# Designing a minibinder for the copper chaperone PCu(A)C

The target is the copper chaperone PCu(A)C from Magnetovibrio sp.

Target sequence: MSKPERKNQIKKILFFVSLIFFVQNAAYAADIIRVGDLVLSNAWGRTSTSIKRPSAVYLQIRNTSSISDRLIMVHTPIAKRGELHSHLIENGVIKMRHLKHINIPATKVTSLKPGGLHVMLFGLNSLLKKGDKFPISLTFENAGQATVLVHIEDVGSMKLNKNKTRHAH

Starting binder: DKEIEEERKEMKLFFKDQGEAFGLMVVKEMKAEGKSEKEQKEAYDLIMKRMKKGFEVPWDEYMKKLQ

Predicted starting complex, target first:
């Protein structure tokens, strides 16, 4: 009896996510920043409703070189502290882990995105509203320092279903 | 004591927001692939559940950094 492929669902999600990677190229073309052999793009974050709550920043980092790099530090004037974090799936839960660095493998795109790697900002100076923009400085071990403009979006409040109007009679 | 409880609450809300962001990203992709609304909801709920359970990632370690 062949065993069911539980890991196939996770692999399908990961494979599927990599395919859609080609679709998102337009909205942040003007905010592409090059530093050494790295190309930084699509920097964004979510709205916030409390300055006591951390906020996450996401972006894409393309390494065009044959040599790996490492993102080792982040800073922004709009927060007291920036940290590098990852979510990891372990024993059926999604845990958050603070990282000393994020590896930027040679010839690949490293995506900081919901459910995975992210920049975490602590001690916001003010609330983050849709349409706000602020700078964040990223320091890479080899490529050096670059500053990108983060765009604040409100993508987390969208409802999955409209079945609140659905009734059985 | 009270500050710690409030920061724990804020971090819990952060995890919920992260789960919503991740879940919506997955649902949008599933919708583009033609997956059913049932499958979309199941994936979203699973992500939210696993993010909620994972909030217990080393809270003490996080709190030390705030000191």
């Amino acid at each position: 009896m062949s065993k069911p492929e539980r890991k196939n669902q996770i692999k399908k999600i990961l494979f599927f996510v990599s395919l859609i990677f080609f679709v998102q190229n337009a909205a942040y073309a003007a905010d592409i920043i090059r530093v050494g052999d790295l190309v930084l793009s699509n920097a964004w974050g979510r709205t916030s409703t409390s300055i006591k709550r951390p906020s996450a920043v996401y972006l894409q980092i393309r390494n065009t070189s044959s040599i790996s790099d490492r993102l080792i530090m982040v800073h922004t004037p709009i927060a007291k502290r920036g940290e590098l974090h990852s979510h990891l799936i372990e024993n059926g839960v999604i845990k958050m882990r603070h990282l000393k660095h994020i590896n930027i493998p040679a010839t690949k795109v490293t995506s900081l995105k919901p459910g995975g790697l992210h920049v975490m900002l602590f001690g916001l100076n003010s609330l983050l509203k849709k349409g706000d923009k602020f700078p964040i400085s990223l320091t890479f071990e080899n490529a050096g320092q670059a500053t990108v403009l983060v765009h604040i979006e409100d993508v987390g409040s969208m409802k999955l279903n409209k079945n609140k109007t659905r009734h059985a009679h | 004591d009270k500050e710690i409880e409030e920061e724990r609450k804020e971090m819990k809300l952060f995890f919920k927001d992260q789960g919503e962001a991740f879940g919506l990203m997955v649902v949008k992709e599933m919708k583009a692939e033609g997956k059913s609304e049932k499958e979309q909801k199941e994936a979203y709920d699973l992500i939210m559940k696993r993010m909620k359970k994972g909030f217990e990632v080393p809270w003490d370690e996080y709190m030390k950094k705030l000191q």

All structures and binding outcomes here are computed predictions, and none has been measured in an experiment.

## The target's Ile94 strand and the surface around His87

The first step puts leucine in place of Arg50, on the binder's second helix. The arginine lies against target Gly92, Val93 and Ile94 and hydrogen bonds to the Gly92 backbone. Predicted binding is improved, and this design becomes the template, the one that further substitutions build on. Leucine gives up Gly92 but keeps Val93 and Ile94, including a backbone-to-backbone hydrogen bond with Ile94. Its nonpolar side chain probably suits these nonpolar strand residues.

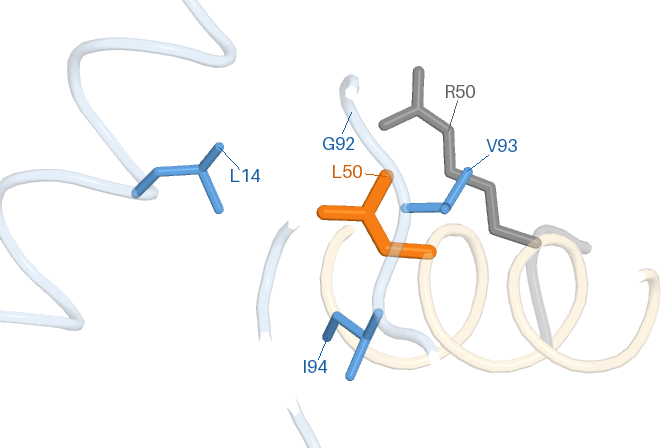
Leucine (new side chain, orange) in place of Arg50 (old side chain, gray), with target residues including Gly92, Val93 and Ile94 in blue. Throughout, dashed lines are the polar contacts of just the one model drawn; the discussion ignores those that don't recur across predictions.

Next comes leucine in place of Gln18, a first-helix residue that hydrogen bonds to target Tyr58 and His87. The substitution is predicted to be very damaging, and the template stays. The binder can no longer be placed reliably on the target. Leucine cannot make those hydrogen bonds, and this version of the binder may have nothing to compensate.

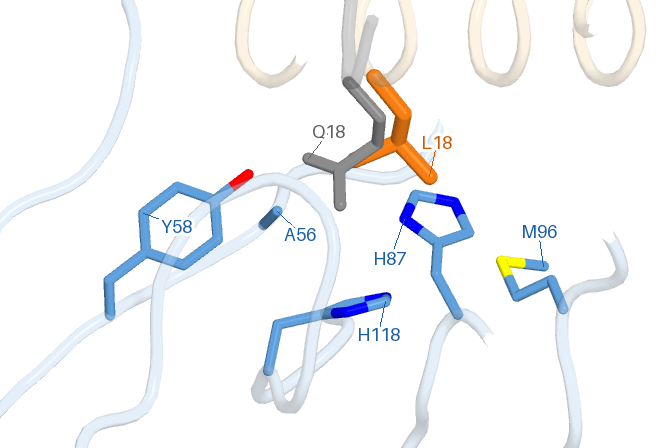
Leucine in place of Gln18, with target Ala56, Tyr58, His87, Met96 and His118.

The following step combines leucine in place of Gln18, arginine in place of Leu50 and tryptophan in place of Pro58. Gln18 bonds to target Tyr58 and His87, Leu50 rests on target Val93 and Ile94, and Pro58, on the second helix, has no lasting partner. Computed binding goes up sharply, and all three substitutions enter the template.

The binder shifts its position. Trp58 meets target Met96, Arg50 regains contact with target Gly92, and Leu18 only brushes the surface around target Tyr58 and His87. Binder Asp17 adds a backbone hydrogen bond with target Arg46 and a salt bridge to target Arg53. An aromatic ring against methionine could provide an anchor that makes Leu18 acceptable, but the gain cannot be assigned to any one substitution.

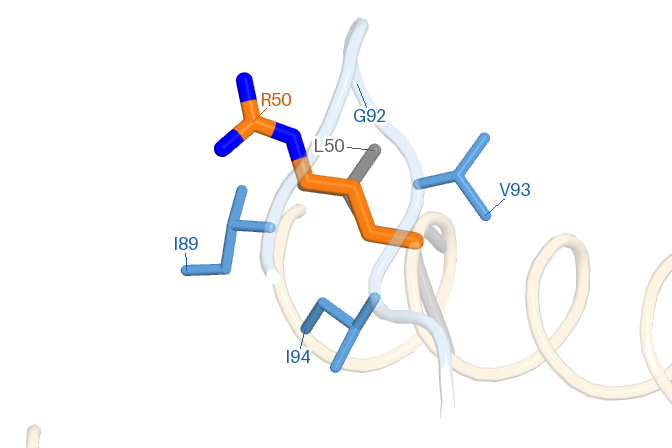
Arginine in place of Leu50 beside target Ile89, Gly92, Val93 and Ile94, with the old binder laid onto the new pose.

## Target Arg46 and the Lys52 to Pro54 loop

Lysine goes in place of Glu20, which forms a salt bridge from the first helix to target Arg46. Predicted binding is essentially unchanged, so the template is kept. The lysine hardly reaches Arg46, and binder Asp17 loses its newly gained bonds, while binder Ala21 meets Arg46 and binder Tyr44 meets target Met158. Tolerance of a charge reversal suggests that the Glu20 salt bridge contributes little.

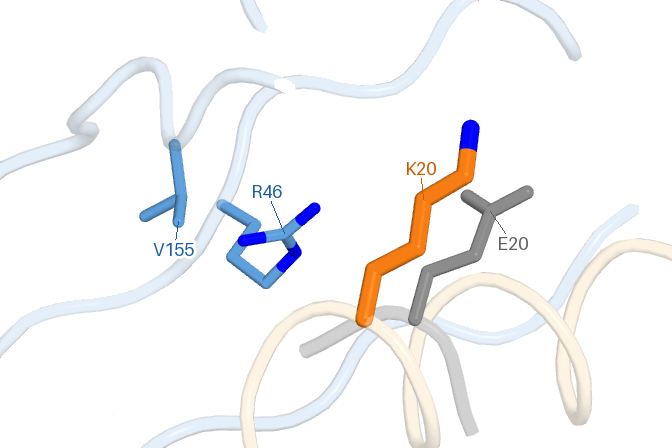
Lysine in place of Glu20, with target Arg46 and Val155.

Another step brings aspartate in place of Glu10, tyrosine in place of Phe22 and lysine in place of Arg50. On the first helix, Glu10 hydrogen bonds to target Ser50, touches Lys52 and pairs with Arg53, while Phe22 covers target Ile94, Pro114 and Gly115. Arg50 lies along target Gly92 to Ile94. The variant is expected to be a weaker binder and is dropped. Tyr22 keeps the old ring's partners, but Asp10 retains only a contact with target Arg53, Lys50 loses target Val93, and binder Asp17 loses its salt bridge to target Arg46. Shorter reach at position 10 or 50 is a possible cause, though the added hydroxyl at 22 cannot be excluded.

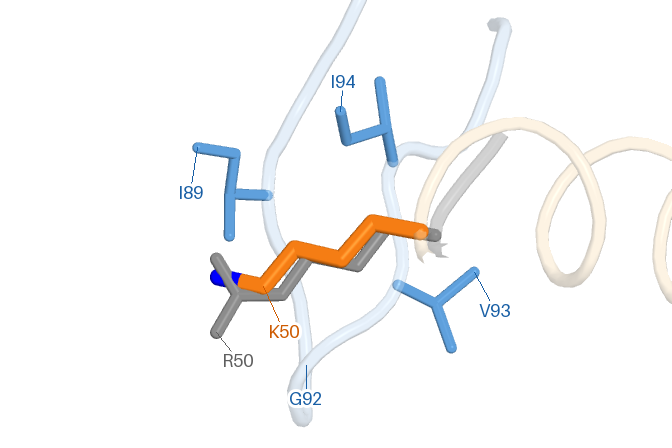
Lysine in place of Arg50, with target Ile89, Gly92, Val93 and Ile94.

Asparagine is then tried in place of Phe14, whose ring extends from the first helix over target Arg53, Pro54, Ser55, Met96 and Met120. This is predicted to be tolerated, with no gain, and the template keeps phenylalanine. Asparagine still reaches Arg53, Pro54 and Met120 and hydrogen bonds to the Pro54 backbone, while binder Leu18 settles against Met120. These additions may offset the loss of the ring.

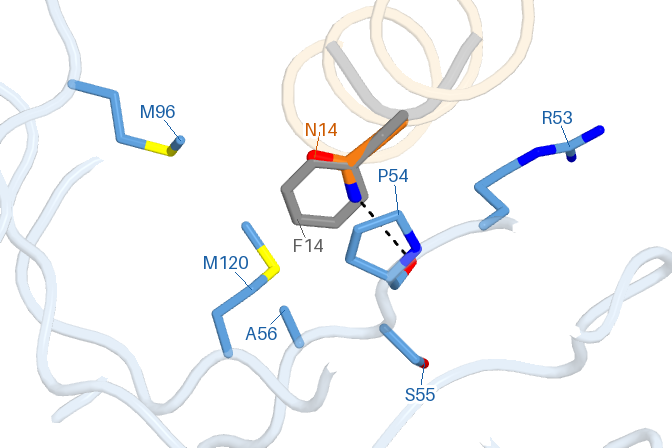
Asparagine in place of Phe14, with target Arg53 to Ala56, Met96 and Met120.

## Target Met96 and the binder's second helix

Three first-helix substitutions come together: glutamine in place of Met11, glutamate in place of Phe15 and leucine in place of Glu29. Met11 touches target Pro54, Phe15 touches target Met96, and Glu29 has no steady partner. Computed binding goes down steeply, and none is kept. In a shifted pose, Gln11 only grazes the target, Glu15 hydrogen bonds to target His87 instead of covering Met96, and Leu29 remains unengaged. The likeliest cost is putting polar groups where nonpolar side chains met proline and methionine.

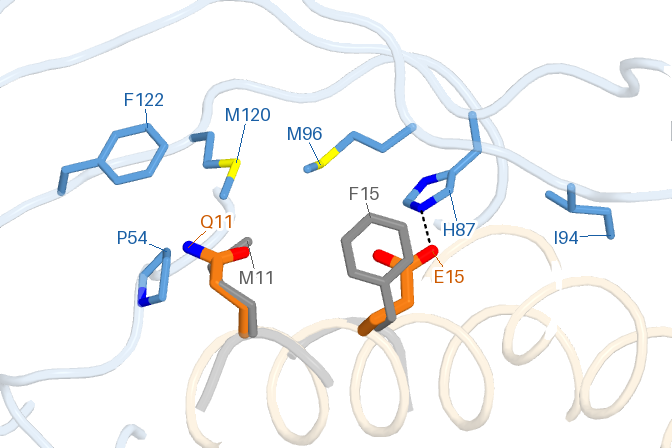
Glutamine in place of Met11 and glutamate in place of Phe15 near target Pro54, His87, Met96 and Met120, with the old binder laid onto the new pose.

Lysine in place of Met48 alters a second-helix position with no lasting target contact. The substitution is predicted to be harmless but no help, and the template stands. Some contacts elsewhere rearrange, but the lysine also stays clear of the target, which probably explains the indifference.

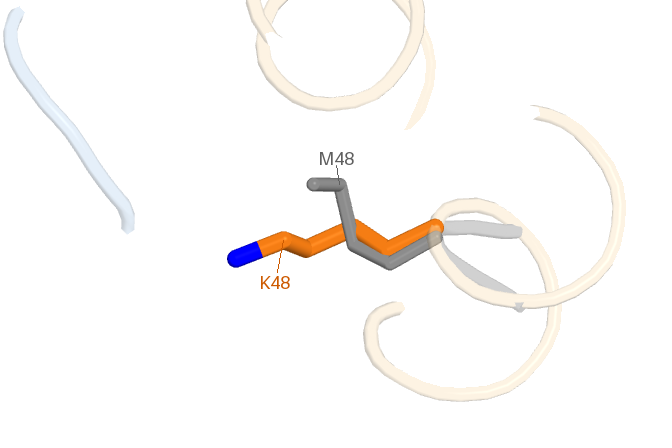
Lysine in place of Met48, with no target residue near enough to draw.

Further along that helix, isoleucine goes in place of Gly54, which skims target Val93 and Ile94. Predicted binding is greatly reduced, so glycine stays. Isoleucine reaches target His87, Ile94 and Lys95, but the binder shifts: its Arg50 loses the backbone hydrogen bond to Ile94, and its Phe22 leaves Ile94 too. A bulky side chain seems to prevent the helix from approaching the strand closely, a loss that new contacts with Lys95 do not repay.

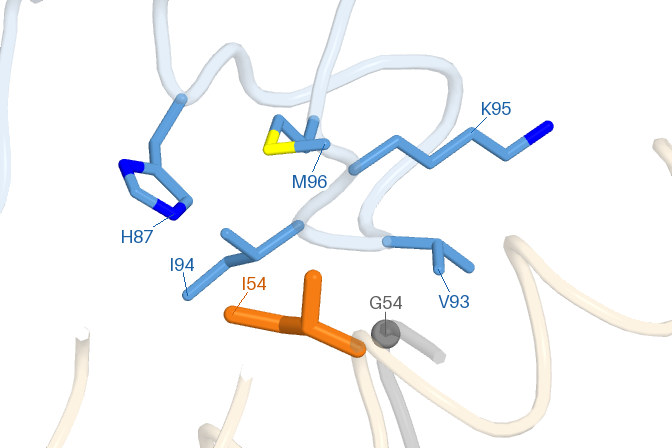
Isoleucine in place of Gly54, with target His87 and Val93 to Met96.

## The target's arginines and neighboring strands

The next step has serine in place of Glu10, tryptophan in place of Leu13 and tyrosine in place of Met51. Glu10 engages target Ser50, Lys52 and Arg53, Leu13 leans on Arg53 a helical turn later, and Met51 on the second helix touches target His87 and Ile94. The combination is predicted to be harmful and is set aside. Ser10 hydrogen bonds to the target's Lys52 backbone, Trp13 stays on Arg53, and Tyr51 adds a hydrogen bond to His87. However, binder positions 10 and 17 lose their salt bridges to Arg53, and binder Phe22 loses Ile94. The missing charge or crowding by tyrosine could be responsible.

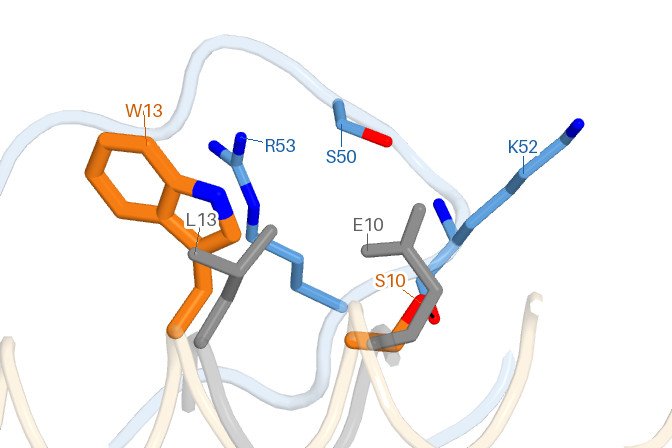
Serine in place of Glu10 and tryptophan in place of Leu13, with target Ser50, Lys52 and Arg53.

Glutamine in place of Glu20 removes the charge that pairs with target Arg46. Computed binding stays about level, and the template is retained. Glutamine hydrogen bonds to the same arginine, again suggesting that this position does not need an acid.

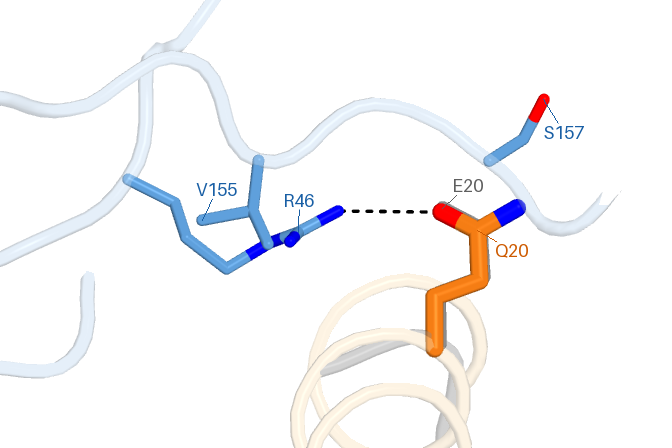
Glutamine in place of Glu20, with target Arg46, Val155 and Ser157.

Leucine in place of Phe15 is combined with leucine in place of Glu20 and phenylalanine in place of Ile47. Phe15 covers target Met96, Glu20 pairs with target Arg46, and Ile47 on the second helix just reaches target Ile94. This design is expected to be a much weaker binder and is discarded. No dependable bound arrangement emerges, so contacts cannot explain the result. Since position 20 accepts other substitutions, suspicion falls on the lost ring at 15 or the added bulk at 47.

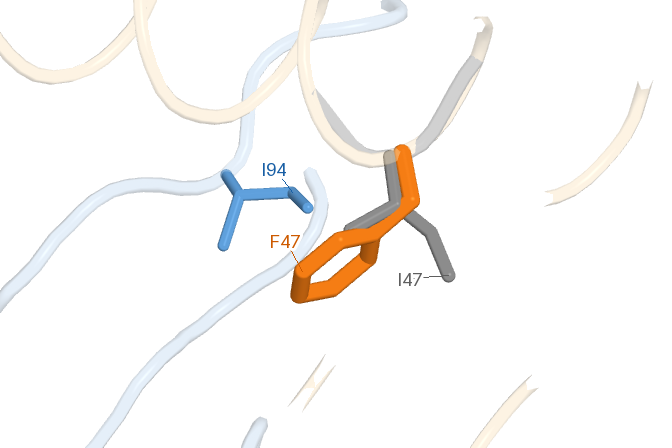
Phenylalanine in place of Ile47 near target Ile94, with the variant laid onto the earlier design's pose.

A further step puts tryptophan in place of Phe14, arginine in place of Gly54 and leucine in place of Val57. Phe14 spans target Arg53 to Ser55, Met96 and Met120. On the second helix, Gly54 lightly touches target Val93 and Ile94, and Val57 grazes Val93. The set is predicted to be severely damaging, and the template stays. The model finds no convincing placement for the binder. Crowding at position 54 would agree with the isoleucine result, although the other two side chains also grow.

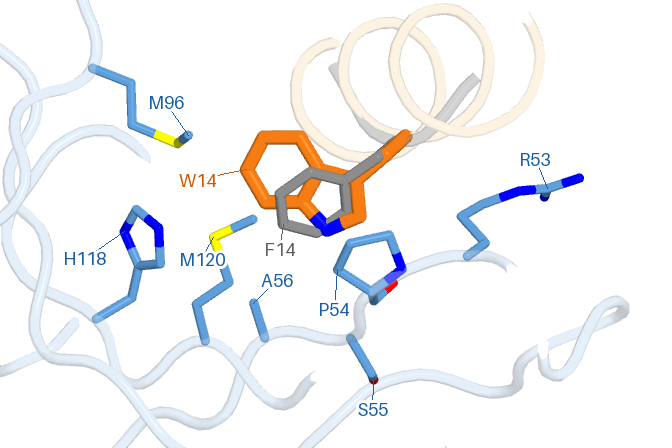
Tryptophan in place of Phe14 near target Arg53 to Ala56, Met96 and Met120, with the variant laid onto the earlier design's pose.

Tyrosine in place of Leu13, leucine in place of Phe14 and serine in place of Glu20 follow. The old residues touch, respectively, target Arg53, the target patch around Pro54 and Met120, and target Arg46. Predicted binding is about the same, and the substitutions are not carried forward. Tyr13 rests on Arg53, Leu14 holds Arg53, Pro54 and Met120, and Ser20 hydrogen bonds to Arg46. Each apparently preserves enough of its predecessor's role.

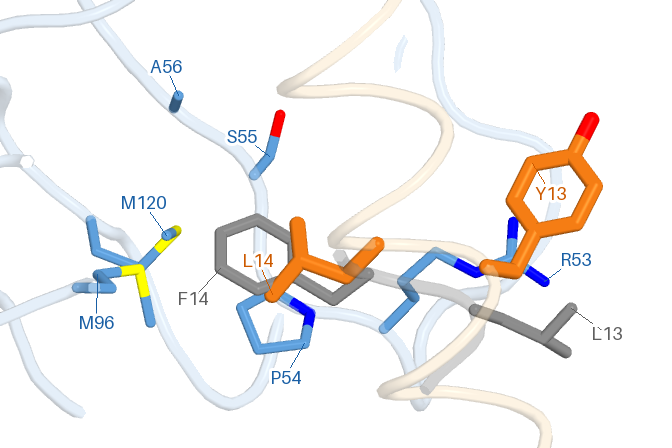
Leucine in place of Phe14 and tyrosine in place of Leu13, with target Arg53 to Ala56, Met96 and Met120.

## Around target Val93 and Pro114

Valine goes in place of Arg50, which runs along target Gly92, Val93 and Ile94. Computed binding goes down, so arginine remains. Valine keeps the backbone hydrogen bond to Ile94 but loses Val93, as lysine did, whereas leucine and arginine both touch it. That contact may matter, and valine's branching next to the backbone is also less suited to a helix.

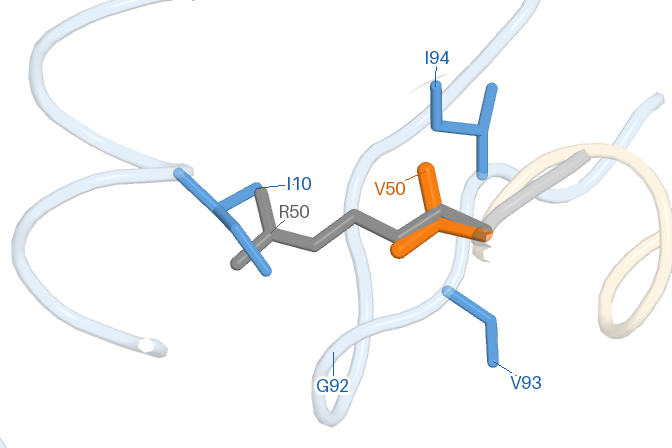
Valine in place of Arg50 near target Gly92, Val93 and Ile94, with the old binder laid onto the new pose.

On the first helix, leucine in place of Phe14 joins valine in place of Leu18 and leucine in place of Met25. Phe14 covers the target's Pro54 patch, Leu18 sits loosely by target Tyr58 and His87, and Met25 lies on target Lys113 and Pro114. Predicted binding is reduced by a wide margin, and the template is kept. Leu14 makes the same contacts as when it was tolerated, Val18 touches the target only faintly, and Leu25 loses Lys113 and scarcely reaches Pro114. This points to shorter reach at position 18, position 25 or both.

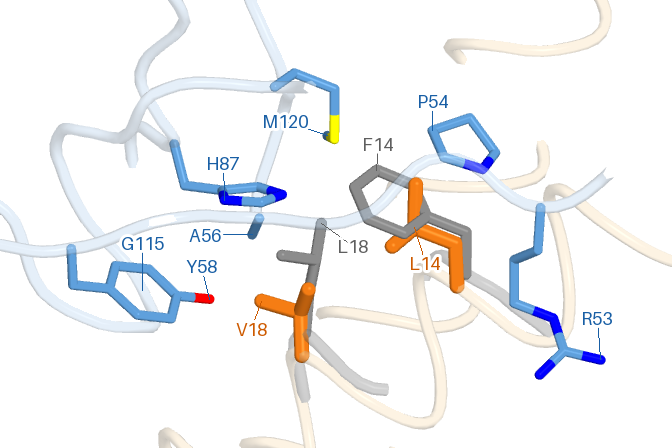
Leucine in place of Phe14 and valine in place of Leu18, with target Arg53, Pro54, Tyr58, His87 and Met120.

## The rim of the interface

Glutamate in place of Leu13 puts an acid where leucine leans on target Arg53. It is predicted to be tolerated without benefit, and leucine stays. The glutamate touches Arg53 but forms no salt bridge, which may be why the opposite charges bring no gain.

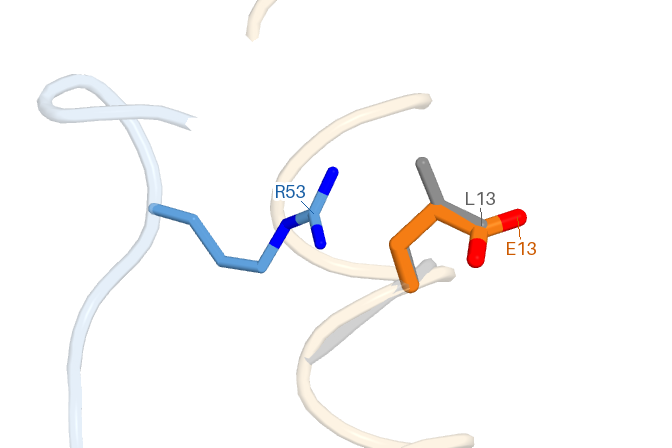
Glutamate in place of Leu13 beside target Arg53, with the old binder laid onto the new pose.

Lysine in place of Glu20 is then tried with arginine in place of Lys28 and aspartate in place of Lys53. Glu20 pairs with target Arg46, Lys28 on the first helix brushes target Met158, and Lys53 on the second rests on target Val93. Computed binding hardly moves, and the template stands. Lys20 and Arg28 make only glancing contact, with target Arg46 and Gly156 respectively, while Asp53 keeps Val93. Charge seems to matter little at these positions.

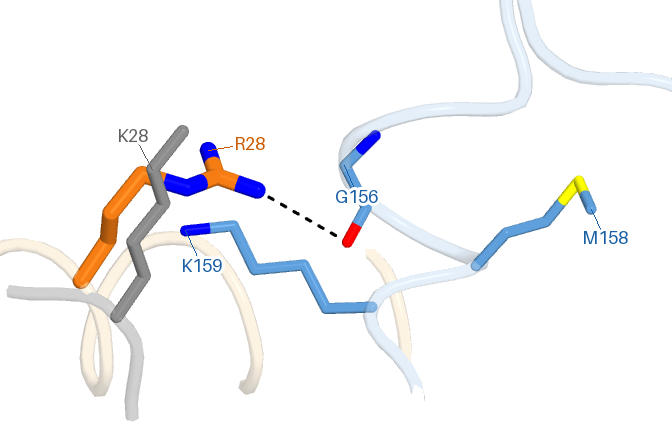
Arginine in place of Lys28, with target Gly156, Met158 and Lys159.

## The whole interface

The best design is the template from the third step. It differs from the start by leucine in place of Gln18 and tryptophan in place of Pro58. Its interface is modelled with confidence, and it is expected to be a much stronger binder than the starting design.

Final binder: DKEIEEERKEMKLFFKDLGEAFGLMVVKEMKAEGKSEKEQKEAYDLIMKRMKKGFEVWWDEYMKKLQ

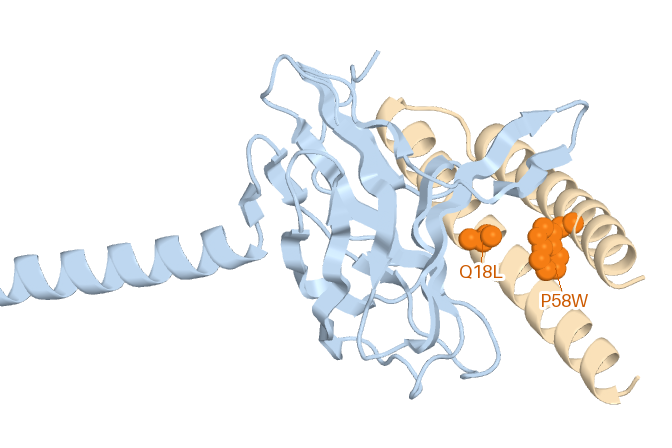
The final complex, with the target pale blue, the binder pale orange, and the substituted Leu18 and Trp58 side chains as orange spheres.

The predictions favor a second helix held close to target Val93 and Ile94. Binder position 50 needs its backbone hydrogen bond to Ile94 and seems to want a side chain that also reaches Val93, as arginine and leucine do. Met51 adds nonpolar contact, and Gly54 leaves room for the approach. Bulk at 54 and valine at 50 are best avoided.

The favored design also covers the target's nonpolar surface, with binder Phe15 and Trp58 on Met96, Met11 and Phe14 on Pro54, and Phe22 and Met25 around Pro114. Variants with polar residues at 11 and 15, or shorter ones at 18 and 25, fare badly, though these were tested only in combination. Leu18 depends on its setting: it is predicted to be very damaging with Leu50 and Pro58, yet belongs to the best design with Arg50 and Trp58.

On the target's basic side, the predictions favor keeping binder Glu10 and Asp17 as acidic partners for Arg53 and Arg46. Binder positions 13, 20, 28, 48 and 53 accept changes without predicted gain, and position 14 accepts asparagine or leucine. Added contacts are not worth pursuing if they pull the binder away from target Ile94.